# Fitting a nanobody to a DUF1492 protein

A lone cysteine sits in a short loop within an otherwise helical binding site on our target, a DUF1492 domain-containing protein from Ruminococcus.

Target sequence: MTKEELRRYGSIHRELADIARRLKALEENKGCHGMAYGDTPHQRGEPLSEAQRYVEKKDALERLYKKKQCDLLEEQTKIEDAIDSLPPDLRRLMRYRYIDCMTCEQVCVEMPCSWGSFHNWHREALAEIEKFV

Starting nanobody: EVQLVESGGGLVKPGGSLRLSCAASGFTYFPLHQAWFRQAPGKEREFVSKINLGGRTEYADSVKGRFTISRDNAKNSLYLQMNSLRAEDTAVYYCARYISYYGEEVFIWGQGTLVTVSS

In silico complex, binder last:
Amino acid sequence: MTKEELRRYGSIHRELADIARRLKALEENKGCHGMAYGDTPHQRGEPLSEAQRYVEKKDALERLYKKKQCDLLEEQTKIEDAIDSLPPDLRRLMRYRYIDCMTCEQVCVEMPCSWGSFHNWHREALAEIEKFV
Amino acid sequence: EVQLVESGGGLVKPGGSLRLSCAASGFTYFPLHQAWFRQAPGKEREFVSKINLGGRTEYADSVKGRFTISRDNAKNSLYLQMNSLRAEDTAVYYCARYISYYGEEVFIWGQGTLVTVSS
């Protein structure tokens, strides 16, 4: 398992987080644009075109999210295969760090472990998975 | 828009069992984490259990061995089987969908279902 493959997974995961934020923002702003069909404010006469643009944007983001989810699952499988031979604690650390995209501090809380143990185990785990092709 | 609706809460005696369900509508795919949280009166909302995209599960220490999370992707549903219930499990239980990327989190929450464990 190469550093490039680990970075690819992280990049897809970041894209999913960004799309999720955009979808949440779109839903929260639906009331500000005001224009669900059937909920039309009487102030404006153009609810269908705004509602239609909302639906089209939402649908596009959802399709992209689903596609990126599939890609992420494929990359997750590659990581799981690479770490499968690791001792259980190292495998769990690598899942937290690289599959769940936790910060090093978050991983130390979840294991639990000290910063020193994390650093040593992390370095050991990376060295071992680099042998996996 | 995504709506998460919990059901299956109620009153149960200590040692009893309940099964919670969470139905999602609108959005037809699951975020990376699907989870149960709970909030007891006067306390902060706390993590109970989650299942990730690949099916890996995690549990809070306080519920390990007693609670089981599962999902049904065809029904767009998340479940929590709660066995050996205790008084301290009394809370409003929330399902959630979320993605977490290096400390940045985006959550979608359900409205909650009340579980009361008392004699």

Residues are numbered sequentially along each chain, without an antibody numbering scheme. All structures and binding effects here are computed predictions, not laboratory measurements.

At the start, the nanobody's CDR3 loop meets that cysteine, C101, and lies along the target helix spanning H13 to K24. CDR1 and CDR2 reach another helix around target Q69. Each variant is made from, and compared with, the current lead, initially this starting design.

## Variant 1: G54L and S100Q

Binder G54, in CDR2, only grazes target L73 and Q76, while S100, in CDR3, brushes target H13, D100 and C101. Together, the mutations are predicted to boost binding greatly, and the variant becomes the current lead.

L54 now rests against L73 and Q76. Q100 hydrogen-bonds to H13 through its backbone and to the backbone of D100 through its side chain. Nearby, binder Y102 gains a hydrogen bond to the backbone of target R97. The longer side chains probably span gaps that glycine and serine leave open.

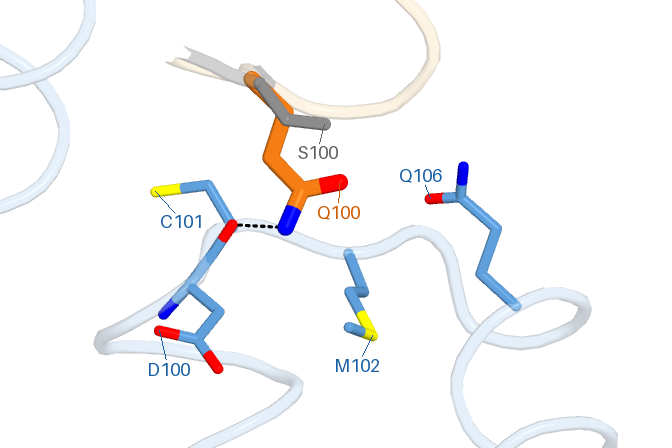
S100Q beside target D100, C101, M102 and Q106, with the old side chain in gray, the new one in orange and target residues in blue. Only one of the repeated predictions is pictured each time, with dashes for its possible hydrogen bonds; the description keeps to bonds found in a majority of the models.

## Variant 2: Y29N and Y102H

In CDR1, Y29 leans on target E62 and K66. In CDR3, Y102 covers target R97, C101, M102 and T103, and hydrogen-bonds to the backbones of R97 and C101. The predicted effect is negative, so both tyrosines stay.

N29 makes no lasting contact. H102 keeps the backbone pairing with C101 but lets go of R97 and M102. Reduced packing at either position could explain the loss.

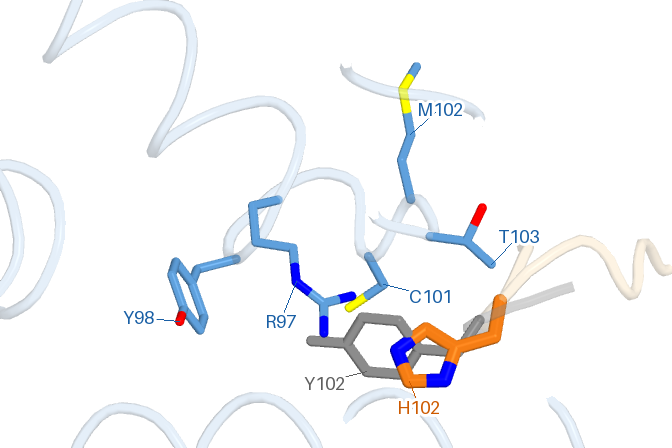
Y102H with target R97, C101, M102 and T103.

## Variant 3: I99F

Binder I99, in CDR3, nestles against target H13, L16 and A17. Phenylalanine here is predicted to impair binding severely, and the current lead stands.

No reliable binding arrangement emerges. The ring is probably too bulky for a spot on the helix that accommodates isoleucine, even though both are hydrophobic.

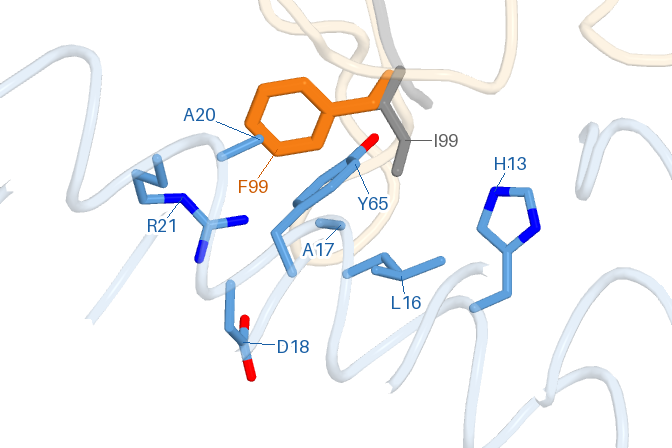
I99F overlaid on the earlier design's pose, near target H13, L16, A17 and A20.

## Variant 4: G103P and E104S

Both CDR3 residues make only glancing contact, G103 with target T103 and Q106, and E104 with target R21. The pair is predicted to diminish binding sharply and is dropped.

The nanobody cannot be placed with confidence. Proline restricts the backbone where glycine permits unusual turns, so a distorted loop is plausible, though the lost negative charge may also matter.

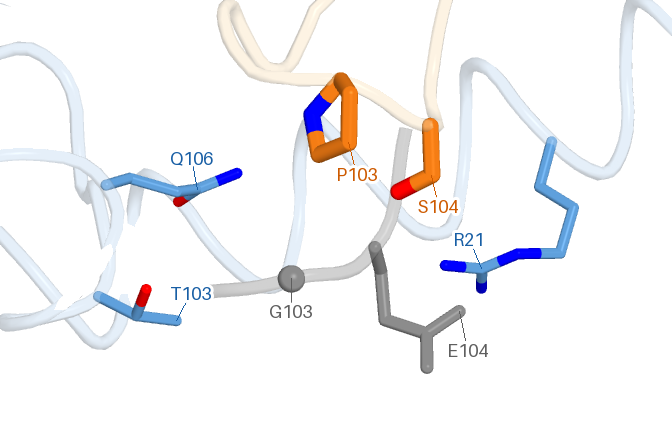
G103P and E104S overlaid on the earlier design's pose, with target R21, T103 and Q106.

## Variant 5: L32Q and V106N

L32, in CDR1, sits against target H13, L16 and L72, and V106, in CDR3, against target A20, R21 and K24. The predicted effect is strongly negative, and neither mutation is kept.

The modelled complex is too uncertain to supply new contacts. Both mutations put polar amides where hydrocarbon does the packing, and burying an amide without hydrogen-bond partners is likely costly.

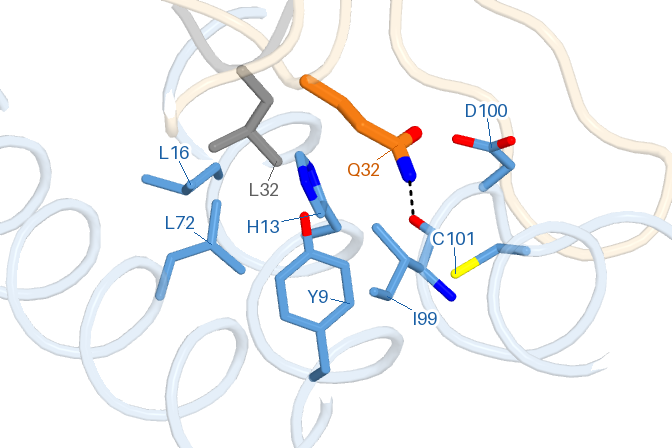
L32Q among target H13, L16 and L72.

## Variant 6: K50R and Y102W

K50, in CDR2, forms a salt bridge with target D100, while binder Y102 lies across the cysteine's loop. Although both swaps are conservative, they are predicted to impair binding heavily, leaving the current lead in place.

There is no dependable pose to inspect. One or both larger side chains may crowd this stretch of the target.

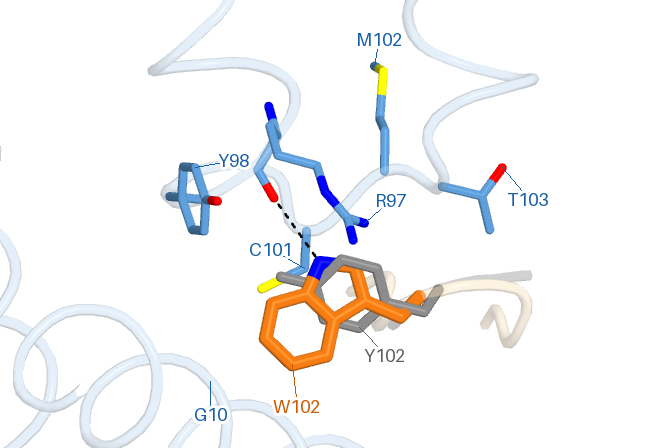
Y102W next to target R97, Y98, C101 and M102.

## Variant 7: Y101D and G103Y

Binder Y101, in CDR3, contacts target G10, H13, R14 and C101, and binder G103 skims target T103 and Q106. This variant is predicted to diminish binding greatly and is set aside.

D101 merely brushes the target helix, and Y103 finds no stable partner. Binder Q100 and Y102 also lose their hydrogen bonds to the target backbone, suggesting that the disturbance spreads along CDR3.

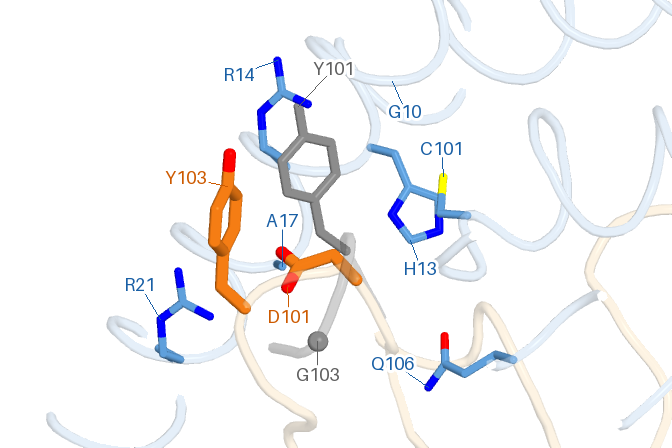
Y101D and G103Y with target G10, H13, R14, C101 and Q106.

## Variant 8: F30Q and E104D

F30, in CDR1, has only a light touch on target Y65, as does binder E104 on target R21. The combination is predicted to improve binding, making this the current lead.

The backbone of Q30 hydrogen-bonds to target Q69, which binder L32 now also contacts. D104 still only grazes R21. CDR1 may be seated better, but either mutation could be responsible for the gain.

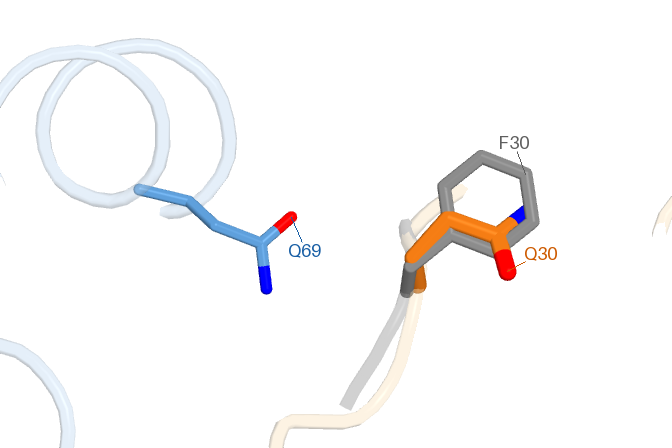
F30Q beside target Q69.

## Variant 9: K50L and G103A

Binder K50 pairs with the negative charge of target D100, and binder G103 lies at the fringe of target T103 and Q106. A large negative effect is predicted, so the current lead is unchanged.

No trustworthy pose results. Leucine cannot form the salt bridge, and even alanine might strain a turn built around glycine, but the two explanations cannot be separated.

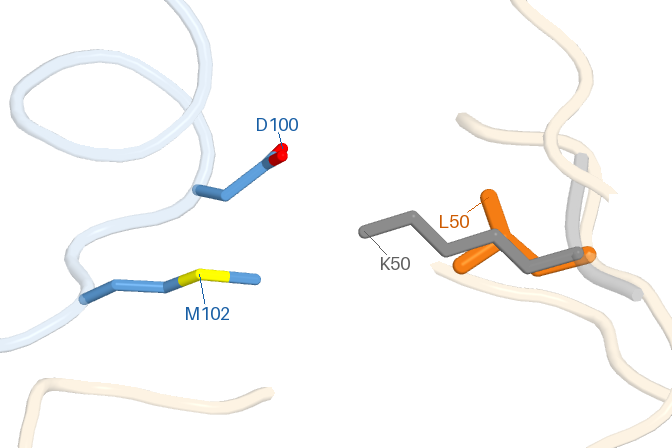
K50L near target D100 and M102.

## Variant 10: Y29F and Q100T

In the current lead, Y29 touches target L23, E62, Y65 and K66, while Q100 hydrogen-bonds with target H13 and D100. These mutations are predicted to impair binding severely and are discarded.

The nanobody's placement becomes uncertain. Threonine is probably too short to reach the D100 backbone, and removing the tyrosine hydroxyl may add to the cost.

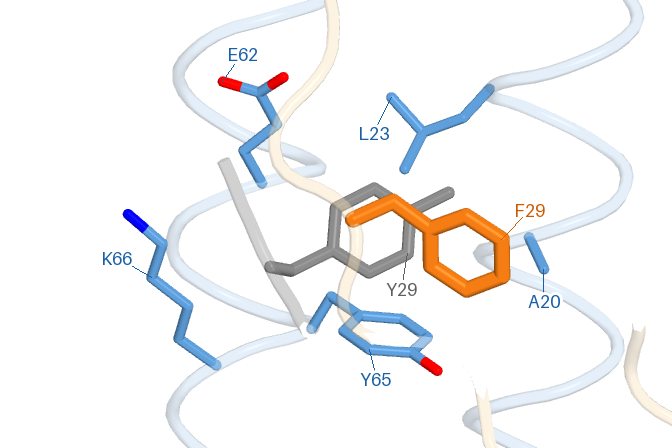
Y29F among target L23, E62, Y65 and K66.

## Variant 11: Q100S

This mutation restores the original serine at binder position 100, where glutamine's side chain bonds to the backbone of target D100. On its own, it is predicted to diminish binding sharply. Glutamine stays.

S100 retains the backbone bond to target H13, but the D100 bond disappears, as does the contact between binder L32 and target Q69. This isolates glutamine's contribution, and its reach is the likely reason.

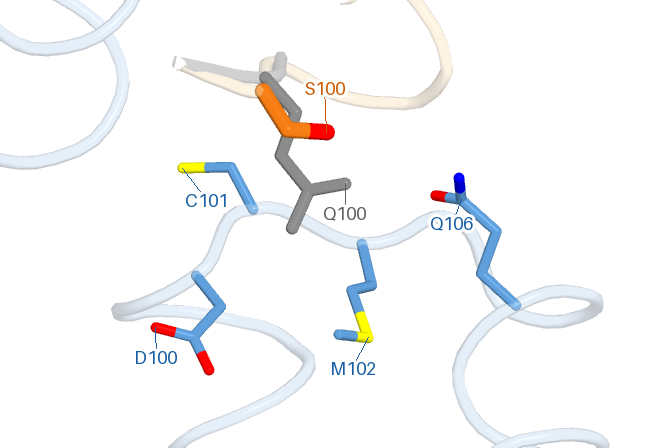
Q100S with target D100, C101, M102 and Q106.

## Variant 12: R56Y and Y102D

R56, in CDR2, makes a salt bridge with target E80 but also presses against the like-charged target R95. Binder Y102 spans target R97 and the cysteine's loop. The predicted effect is strongly negative, and the current lead holds.

Y56 rests on E80 and R95. D102 keeps the backbone pairing with target C101 and gains a salt bridge to R97, but loses tyrosine's packing and its bond to the R97 backbone. A charge pair seems a poor substitute, although R56Y may share the blame.

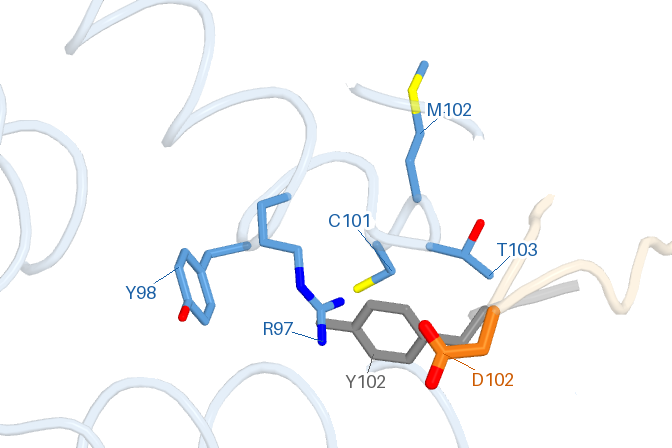
Y102D beside target R97, C101, M102 and T103.

## Variant 13: T28H and L53S

T28, in CDR1, hydrogen-bonds to target E62 and, through its backbone, to target K66. L53, in CDR2, lies on target Q69 and L73. Changing both is predicted to impair binding greatly, so neither change carries forward.

New contacts cannot be assigned reliably. Histidine may not fit threonine's bonding geometry, and serine offers little of leucine's nonpolar surface.

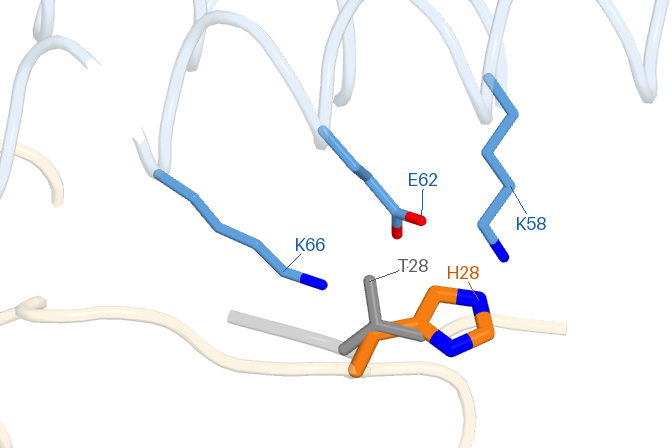
T28H overlaid on the earlier design's pose, with target K58, E62 and K66.

## Variant 14: Y101W and G103Q

Binder Y101 bridges target C101 and the helix bearing G10, H13 and R14, whereas binder G103 hardly meets the target. The predicted effect is negative, and the variant is not retained.

Neither new residue holds a consistent contact. Binder Q100 loses its bond to target D100, and binder Y102 releases target R97. The extra bulk may displace CDR3.

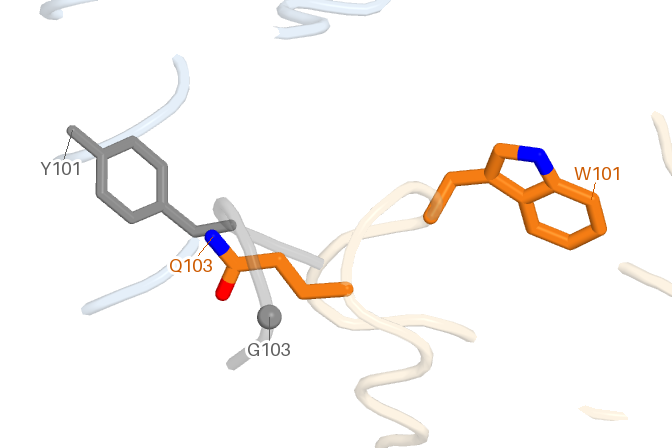
Y101W and G103Q, with the earlier binder overlaid on the variant's pose.

## Variant 15: R56S

Binder R56 is attracted to target E80 while lying against the positively charged target R95. Serine is predicted to boost binding, and this variant takes over as the current lead.

S56 has no persistent target contact, and binder T28 loses its backbone bond to target K66. Relief from repulsion or crowding at R95 plausibly outweighs the lost salt bridge. R56Y also removes the charge, but Y102D may mask any benefit in variant 12.

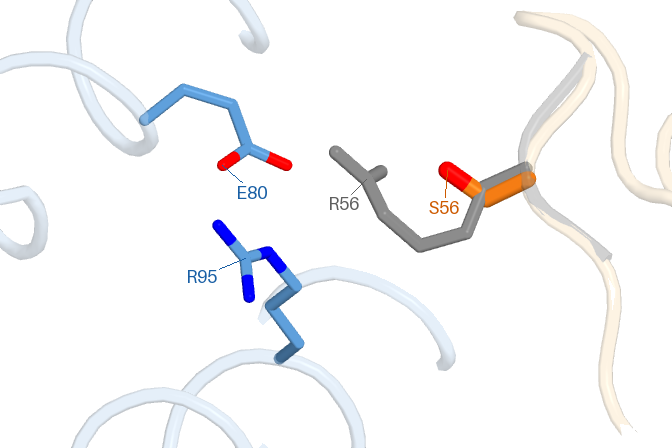
R56S near target E80 and R95.

## Variant 16: Q30V

Binder Q30 engages target Q69 through a backbone hydrogen bond. Valine is predicted to diminish binding, so glutamine remains.

V30 keeps that bond, while binder T28 gains bonds to target K66 and binder L32 gains contact with target L16. The contacts do not explain this result.

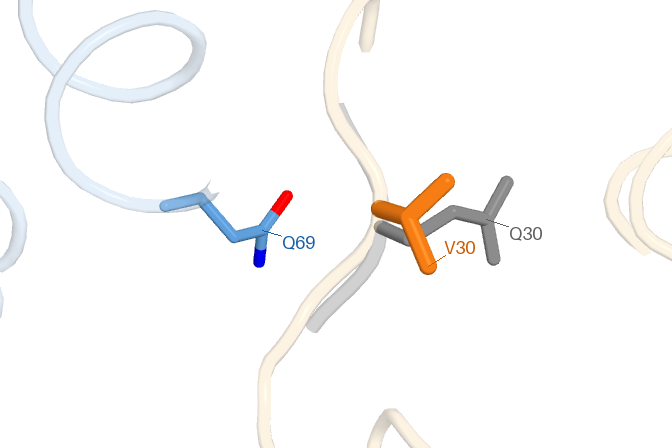
Q30V beside target Q69.

## Variant 17: Y29H and L53F

Binder Y29 sits among target L23, E62, Y65 and K66, and binder L53 covers target Q69 and L73. The pair is predicted to impair binding severely, and the current lead stays.

No convincing complex emerges. Histidine may fill the tyrosine's space poorly, or phenylalanine may overfill the leucine's.

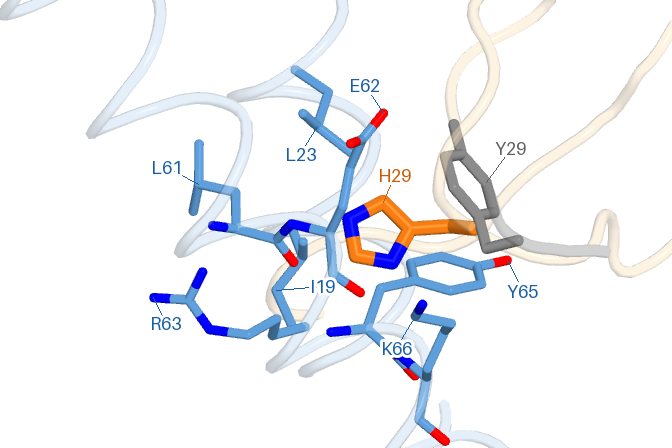
Y29H among target L23, E62, Y65 and K66.

## Variant 18: Q30F and D104E

These mutations undo variant 8, replacing binder Q30, whose backbone bonds to target Q69, and binder D104, which brushes target R21. The predicted effect is strongly negative, so the reversal is dropped.

F30 makes backbone bonds to target Y65 and Q69, and E104 forms a salt bridge with R21. However, binder G26 loses its bond to target K58, and binder Y29 slips off target E62 and K66. The local gains may come at the expense of the rest of CDR1.

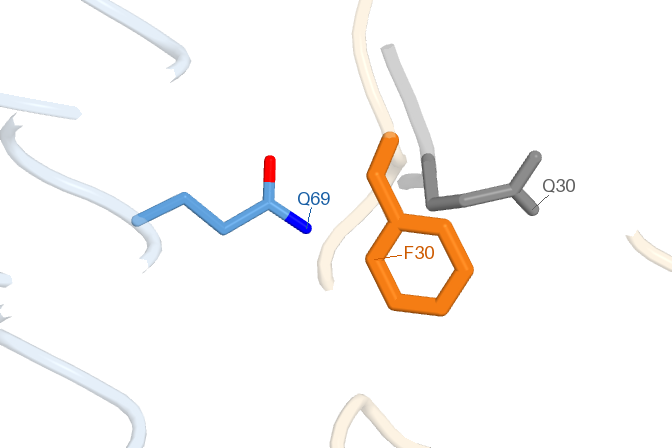
Q30F next to target Q69.

## The resulting design

The best design overall is variant 15, carrying F30Q, G54L, R56S, S100Q and E104D. Together these are predicted to improve binding greatly over the start, and the interface is modelled with confidence.

Final sequence: EVQLVESGGGLVKPGGSLRLSCAASGFTYQPLHQAWFRQAPGKEREFVSKINLLGSTEYADSVKGRFTISRDNAKNSLYLQMNSLRAEDTAVYYCARYIQYYGDEVFIWGQGTLVTVSS

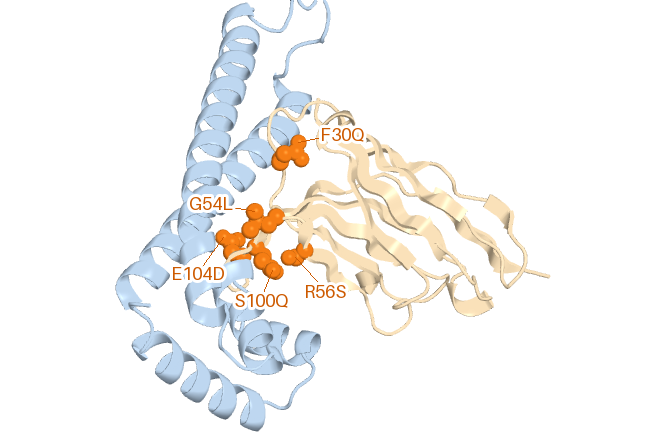
The final complex, with the target in pale blue, the binder in pale orange and side chains that differ from the start as orange spheres.

## What this target wants from a binder

The predictions favor a CDR3 fitted closely between the target's H13 helix and C101 loop. Single mutations support isoleucine over phenylalanine at binder position 99, and a glutamine at 100 that reaches the backbone of target D100. Tyrosines at binder positions 101 and 102 supply broad packing, and 102 also bonds to the target backbone. Glycine looks safest at binder position 103, though it is never changed alone.

Elsewhere on the binder, the favored pattern is hydrogen bonding from T28, an aromatic Y29, glutamine at 30, aliphatic packing from L32, L53, L54 and V106, and a positive K50 facing target D100. Except for position 30, these preferences rest on paired mutations and are less certain.

The predictions argue against arginine at binder position 56, beside target R95, where a small neutral serine does better. They also caution against enlarging residues that already pack well, making nonpolar contacts polar, and trading broad packing for a new salt bridge.